# Designing a nanobody against a HepT-like domain-containing protein

The target was a HepT-like domain-containing protein from Nitrospirota.

Target sequence: MKRQRIPDLISEIKDEFNIIGILVSDIKETSNELPKSQKKKRIYEESLALKLHNFYTGCERIFQKIADDINGGVPHSIDWHKRLLKSMSLEIEKIRPSVISKETAKALEEYLAFRHVVRNIYGFEIDSERLHRLIEKLDGTYKMMKKEIDAFVDFLRELSE

Starting nanobody, numbered sequentially along the chain: QVQLVESGGGLVRTGGSLRLSCAASGSGGYPGIFKWYRQAPGLQREWIATIYDGGLIRYASSVEGRFTGSRENEETVYLYLNNLEPEDTAVYYCEVFVYGTGETYWGQGTQVTVSS

In silico complex, binder last:
């Protein structure tokens, strides 16, 4: 990777994390406003499911940027989403350390698996219990991931020196 | 909770060598990134080396070529101090970032004194 590229990569990671942080706050606010009416509750849950999809997509954008600049590219297989996530929990000998822990990758796998929002006109296929468990874990997962990616950003800064 | 213990410091003559060790113990998480620092009296703490998982090691320019880091296992790292000079006199500290918890821990330090 070119030395000039490292500051750009750092900025891109930070910009995306800022967006993810705003989304995490939005999800918490939306969840706290959950109405008791089952019809209105379903509308809120559909919104929350889309927001969780976007949360993982934001995390994945960070991982794609790291893979493109450091790993030599994003996996091209049909299961590339899962392979990309796993690769972030592994070091690459003499190239880079782990980006996230195996524990964080395992937590994020649940959001990846949930990301497949059923796009039909009924919306009945959202697993409400699963949705709310993921929302409950979200803040902890985000905070752990942020600490770990901040440590990875420190590695990138050392490379540019 | 993780506890760090540095050892291996002592008094050595100019040109001598020492091996410092840093051992992490306790529960929770996985020790991922070890850093070595030193602090001479009246000076700011100075970064010396970072030992990553996977064998990557980075050194401050002030010690590159004289100091060598190594990682024995997940919990233990070493710092080999060679060709020591009086200016290397300091308390040497170890820091660890623990994956899975995101917590950082410091040791209490080990004194290195280099005499003329």
């Amino acid at each position: 990777m070119k030395r000039q590229r490292i500051p750009d990569l750092i900025s891109e990671i930070k910009d995306e994390f800022n967006i993810i942080g705003i989304l995490v706050s939005d999800i918490k606010e939306t969840s706290n406003e959950l109405p008791k009416s089952q019809k209105k509750k379903r509308i809120y849950e559909e919104s929350l499911a889309l927001k969780l999809h976007n949360f993982y997509t934001g995390c994945e954008r960070i991982f794609q940027k790291i893979a493109d600049d450091i790993n030599g590219g994003v996996p091209h297989s049909i299961d590339w989403h899962k392979r990309l996530l796993k690769s972030m929990s592994l070091e690459i000998e003499k190239i880079r350390p782990s980006v996230i822990s195996k524990e964080t990758a395992k937590a994020l796998e649940e959001y990846l698996a949930f990301r497949h929002v059923v796009r039909n006109i009924y919306g009945f296929e959202i697993d409400s219990e699963r949705l709310h468990r993921l929302i409950e874990k979200l803040d902890g997962t985000y905070k752990m991931m942020k600490k770990e990616i901040d440590a990875f950003v420190d590695f990138l800064r050392e490379l540019s020196e | 909770q993780v506890q760090l213990v540095e050892s291996g410091g002592g008094l050595v003559r100019t040109g001598g060598s020492l091996r410092l060790s840093c051992a992490a113990s306790g529960s929770g998480g996985y020790p991922g990134i070890f850093k070595w620092y030193r602090q001479a009296p009246g000076l700011q703490r100075e970064w010396i080396a970072t030992i990553y998982d996977g064998g990557l090691i980075r050194y401050a320019s002030s010690v590159e070529g004289r100091f060598t880091g190594s990682r024995e296992n997940e919990e233990t790292v070493y710092l080999y101090l060679n060709n020591l000079e009086p200016e290397d006199t300091a308390v040497y500290y170890c820091e660890v970032f623990v994956y899975g918890t995101g917590e950082t821990y410091w040791g209490q330090g080990t004194q290195v004194t280099v005499s003329s």

Nothing here was measured: the structures and the effects on binding were all predicted by computation.

## 1. Position 99

We began with p.Tyr99Lys, and the design ranked better. In the binder's CDR3, Tyr99 had hydrogen-bonded to the backbone of target Ser98 and rested against that serine, Ser101 and Glu148. Lysine gave up the packing but still bonded to Ser98, while binder Tyr52 gained packing with target Glu158. A positive charge may suit this acidic neighbourhood, although no salt bridge appeared. Lys99 entered the working design.

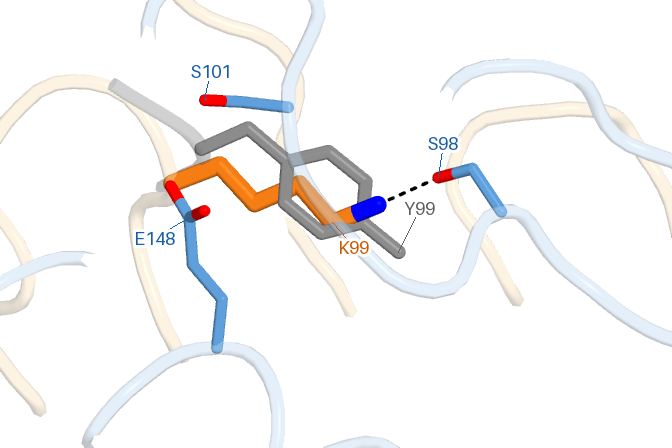
Position 99 in p.Tyr99Lys, with the old side chain gray, the new one orange, and target Ser98, Ser101 and Glu148 blue. The close-ups each come from a single predicted structure, whose polar contacts are dashed; the description keeps to bonds found in a majority of the models.

## 2. Positions 50, 55 and 58

With p.Thr50His + p.Gly55Leu + p.Arg58Glu, predicted affinity decreased sharply. In CDR2, Thr50 had grazed target Glu158, Arg58 had brushed Glu158 and Leu159, and Gly55 had no lasting partner. The variant could not be placed reliably. Putting a negative charge beside target Glu158 was a plausible cause, but all three substitutions came together, and all were dropped.

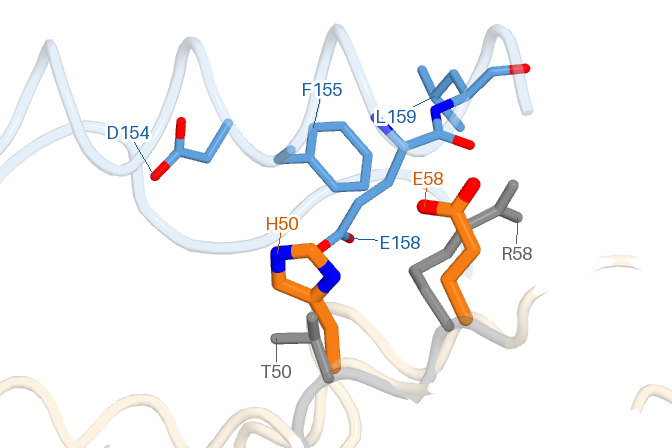
The p.Arg58Glu and p.Thr50His substitutions, laid onto the earlier pose, with target Asp154, Phe155, Glu158 and Leu159.

## 3. Positions 54 and 100

The pair p.Gly54Gln + p.Gly100Leu ranked far worse. The backbone of CDR2's Gly54 had hydrogen-bonded to target Glu91, and CDR3's Gly100 had lightly touched target Met144. No dependable pose remained. Either site may have lacked room for a side chain, and both glycines stayed.

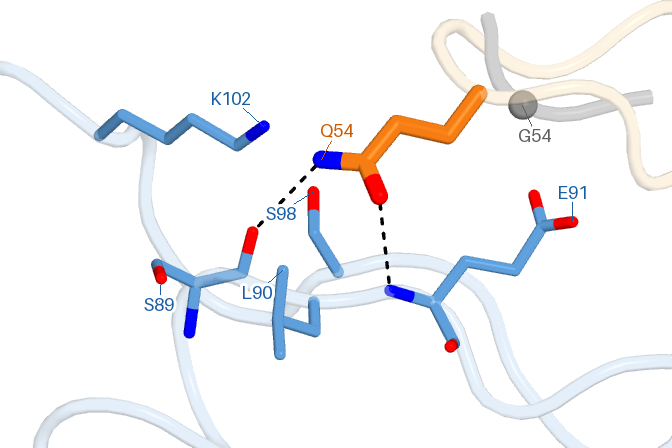
The p.Gly54Gln substitution with target Ser89, Leu90, Glu91, Ser98 and Lys102.

## 4. Positions 97 and 99

Next came p.Phe97Asp + p.Lys99Asn, which left the nanobody much less likely to bind, by the model. CDR3's Phe97 had lain against Lys147 and Ala151 on a target helix, and Lys99 had bonded to target Ser98. Removing a ring and a positive charge together left the pose uncertain, and neither substitution was kept.

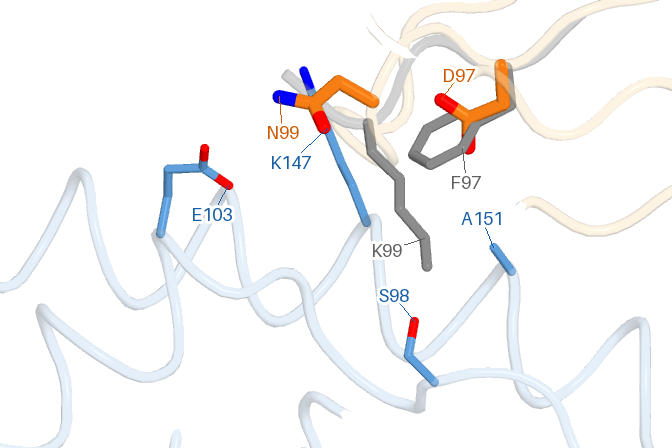
The p.Lys99Asn and p.Phe97Asp substitutions, laid onto the earlier pose, with target Ser98, Glu103, Lys147 and Ala151.

## 5. Position 54

On its own, p.Gly54Asn ranked far worse. The backbone bond to target Glu91 could no longer be traced, because the complex had no trustworthy arrangement. Glycine takes little space and allows unusual backbone angles, and this CDR2 turn may have needed either property. That would also fit the glutamine in round 3. Gly54 remained.

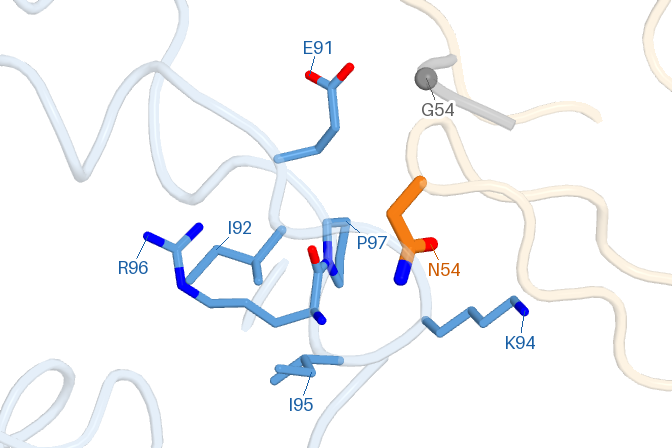
The p.Gly54Asn substitution with target Glu91, Ile92, Lys94, Ile95, Arg96 and Pro97.

## 6. Positions 35 and 53

Predicted affinity fell steeply with p.Lys35Asp + p.Asp53His. Binder Lys35, in CDR1, had made no regular contact, while CDR2's Asp53 sat near the like charge of target Glu91. Histidine should have eased that repulsion, yet no convincing pose emerged. The old contacts did not explain this, and the pair was discarded.

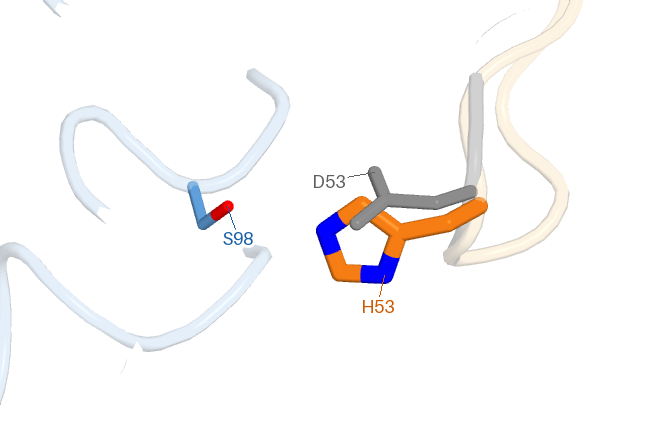
The p.Asp53His substitution, laid onto the earlier pose, with target Ser98.

## 7. Position 97

Taken alone, p.Phe97Asp made binding far less likely, by the model. The ring had covered target Lys147 and Ala151, whereas the aspartate variant found no reliable placement. So this substitution could have accounted for round 4 by itself. The site probably wanted nonpolar surface against the alanine and the lysine's hydrocarbon stem, and Phe97 stayed.

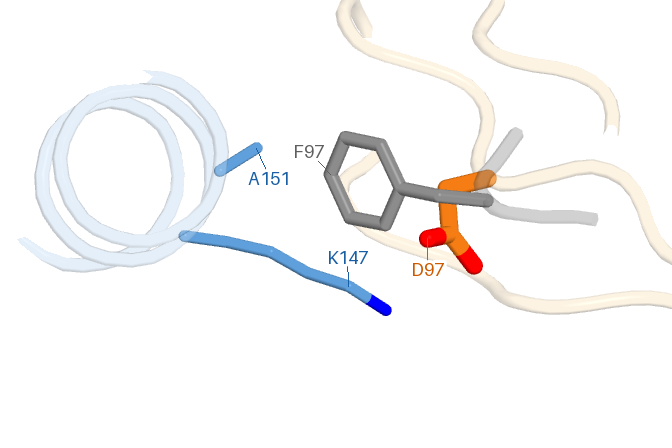
The p.Phe97Asp substitution with target Lys147 and Ala151.

## 8. Position 56

With p.Leu56Ile, predicted affinity increased. CDR2's Leu56 had nestled against target Lys94, Arg96 and Phe155. Isoleucine held those contacts and added Ile95, in the same target loop. The two side chains are equally large, so branching nearer the backbone presumably gave a closer fit. Ile56 was carried forward.

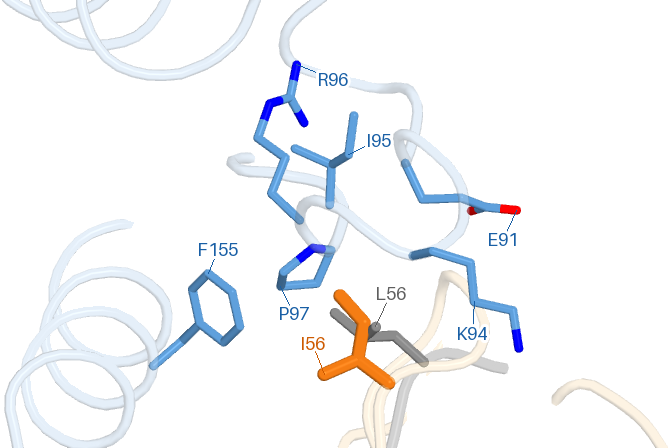
The p.Leu56Ile substitution with target Glu91, Lys94, Ile95, Arg96, Pro97 and Phe155.

## 9. Positions 50 and 52

The combination p.Thr50Tyr + p.Tyr52Asp ranked far below the working design. CDR2's Tyr52 had pressed against target Pro97, Phe155 and Glu158 and hydrogen-bonded to that glutamate, which Thr50 only skimmed. The variant docked differently, with its Tyr50 against target Ile19 and its Asp52 bonded to target Asn54. Trading the ring for an acid beside Glu158 may have undone the original site, though the added bulk at 50 could have contributed. Both were set aside.

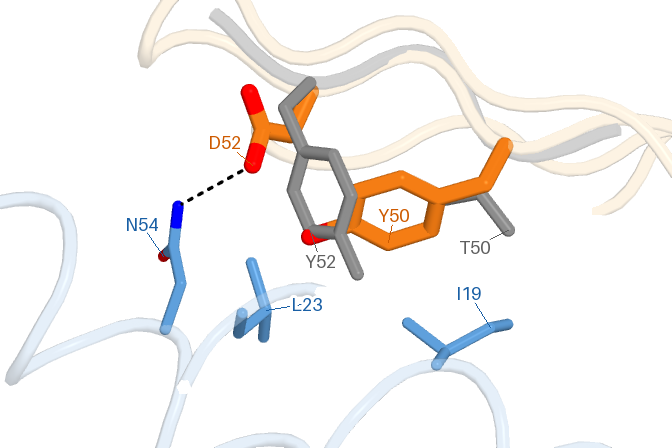
The p.Tyr52Asp and p.Thr50Tyr substitutions, with the old binder laid onto the new pose, and target Ile19, Leu23 and Asn54.

## 10. Positions 53, 97 and 100

After p.Asp53Arg + p.Phe97Arg + p.Gly100Phe, predicted affinity decreased greatly. Despite its charge, binder Asp53 had touched target Pro97 and hydrogen-bonded to Ser98. Binder Phe97 had covered target Lys147 and Ala151, and Gly100 had grazed target Ser101, Glu103, Met144 and Glu148. The variant's position was unresolved. Crowding or the lost ring could have been responsible, and none of the three was retained.

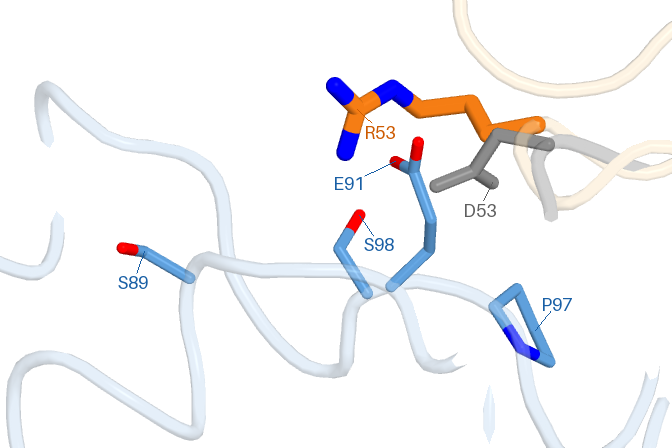
The p.Asp53Arg substitution, laid onto the earlier pose, with target Ser89, Glu91, Pro97 and Ser98.

## 11. Position 97

The single substitution p.Phe97Glu ranked far worse. The ring's contacts with target Lys147 and Ala151 gave way to an undetermined pose. Glutamate might have paired with that lysine, but it would also have approached target Glu148. Aspartate, glutamate and, in combination, arginine had now all fared badly here, consistent with a need for nonpolar packing. Phe97 stayed.

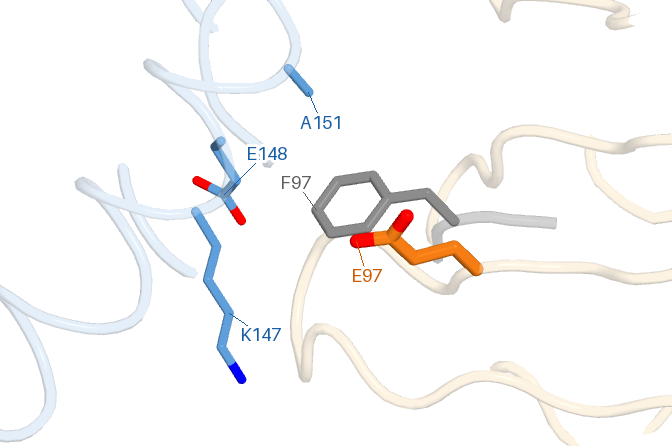
The p.Phe97Glu substitution with target Lys147, Glu148 and Ala151.

## 12. Positions 30, 31 and 53

With p.Tyr30Arg + p.Pro31Asp + p.Asp53Ser, the nanobody was more likely to bind, by the model. In CDR1, Tyr30 had touched and hydrogen-bonded to target Glu103, and arginine made that a salt bridge. Asp31 brushed target Ser98, where proline had no stable contact. Ser53 gave up the aspartate's contacts with target Pro97 and Ser98, but replaced repulsion from Glu91 with a hydrogen bond.

The rest of the interface shifted too. Binder Lys35 formed a salt bridge with target Asp154, while binder Trp47 leaned on target Glu158 and Thr50 bonded to it. Binder Ile56 lost target Ile95 and Phe155, and the binder's own Glu103 lost its salt bridge with target Lys147. Better charge matching was a reasonable explanation, though no substitution was isolated. All three joined the working design.

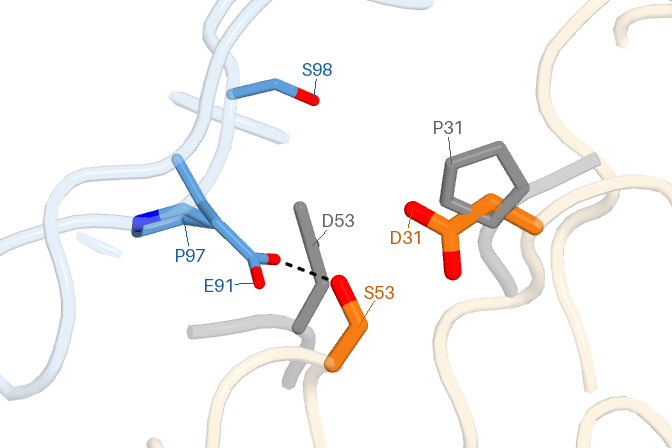
The p.Asp53Ser and p.Pro31Asp substitutions with target Glu91, Pro97 and Ser98.

## 13. Positions 33 and 100

Then p.Ile33Val + p.Gly100Tyr brought a large decrease in predicted affinity. CDR1's Ile33 had just reached target Ala151, and the backbone of binder Gly100 had bonded to target Glu148. The model could not settle on a pose. Every bulky residue tried at 100 had accompanied a poor result, suggesting limited room, although none was tested alone. The working design was unchanged.

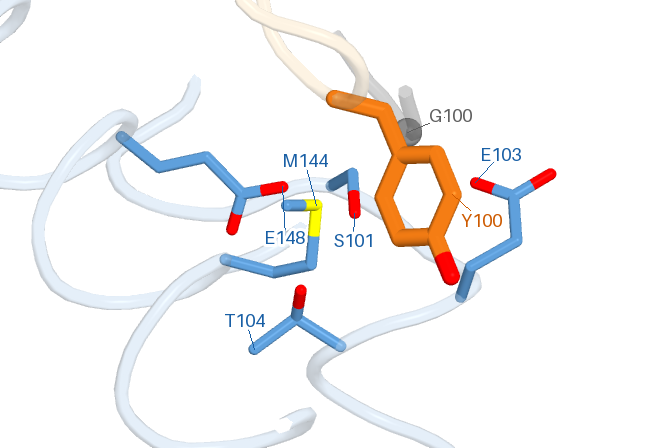
The p.Gly100Tyr substitution with target Ser101, Glu103, Thr104, Met144 and Glu148.

## 14. Positions 30 and 56

The substitutions p.Arg30Tyr + p.Ile56Leu ranked much worse. Both restored starting residues. Binder Tyr30 merely rested against target Glu103, without arginine's salt bridge. Binder Leu56 still met target Lys94 and Arg96, but touched Phe155 in place of Pro97. This agreed with round 8 and suggested that the salt bridge mattered, without separating the effects. Arg30 and Ile56 stayed.

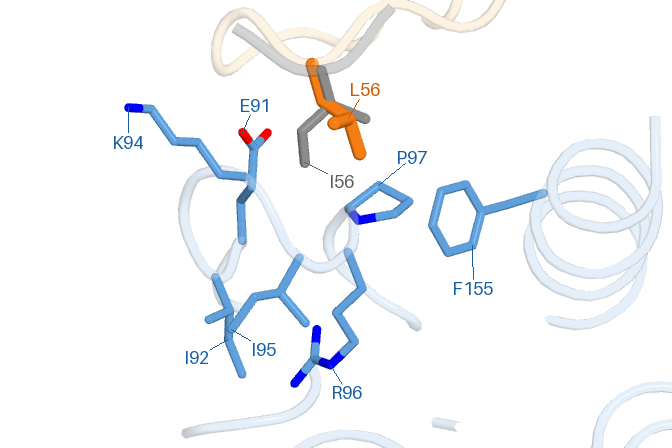
The p.Ile56Leu substitution with target Glu91, Ile92, Lys94, Ile95, Arg96, Pro97 and Phe155.

## 15. Positions 28 and 32

With p.Gly28Ser + p.Gly32Leu, the design ranked better. Neither CDR1 position had a persistent target contact before or after, so contacts did not explain the gain. Replacing flexible glycines may have steadied the loop carrying Arg30. Both substitutions were kept.

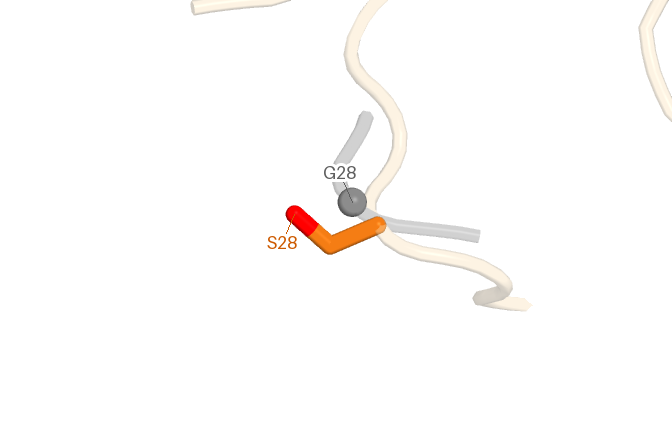
The p.Gly28Ser substitution, with no target residue near enough to be drawn.

## The resulting design

Round 15 gave the best design overall: QVQLVESGGGLVRTGGSLRLSCAASGSSGRDLIFKWYRQAPGLQREWIATIYSGGIIRYASSVEGRFTGSRENEETVYLYLNNLEPEDTAVYYCEVFVKGTGETYWGQGTQVTVSS

It carried p.Gly28Ser + p.Tyr30Arg + p.Pro31Asp + p.Gly32Leu + p.Asp53Ser + p.Leu56Ile + p.Tyr99Lys. It ranked far better than the start, and its interface was predicted with confidence.

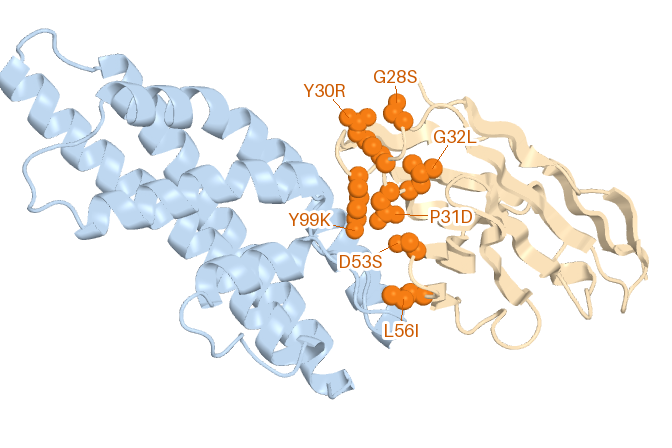
The whole final complex, with the target pale blue, the binder pale orange, and side chains that differ from the start as orange spheres.

## What this target wanted

The predictions favored nonpolar anchors on the binder: Phe97 against the target helix at Lys147, Glu148 and Ala151, Tyr52 against target Pro97, Phe155 and Glu158, and Ile56 along the target loop from Lys94 to Pro97.

Around these, they favored positive charges and hydrogen-bond donors for a largely acidic surface. Binder Arg30 paired with target Glu103, Lys35 with target Asp154, and Lys99 bonded to target Ser98. A small, neutral Ser53 suited target Glu91, while binder Trp47, Thr50 and Arg58 gathered around target Glu158. Glycine was preferred at binder positions 54 and 100, whose backbones bonded to target Glu91 and Glu148.

The clearest things to avoid, by the model, were an acid at binder position 97 and replacing Gly54. Bulk at 100 and acids at 35, 52 or 58 also looked unfavorable, but only in combinations. Like charges still lay close in the best design, with binder Asp31 near target Glu91 and binder Arg58 near target Arg3, and whether relieving either alone would help remained untested.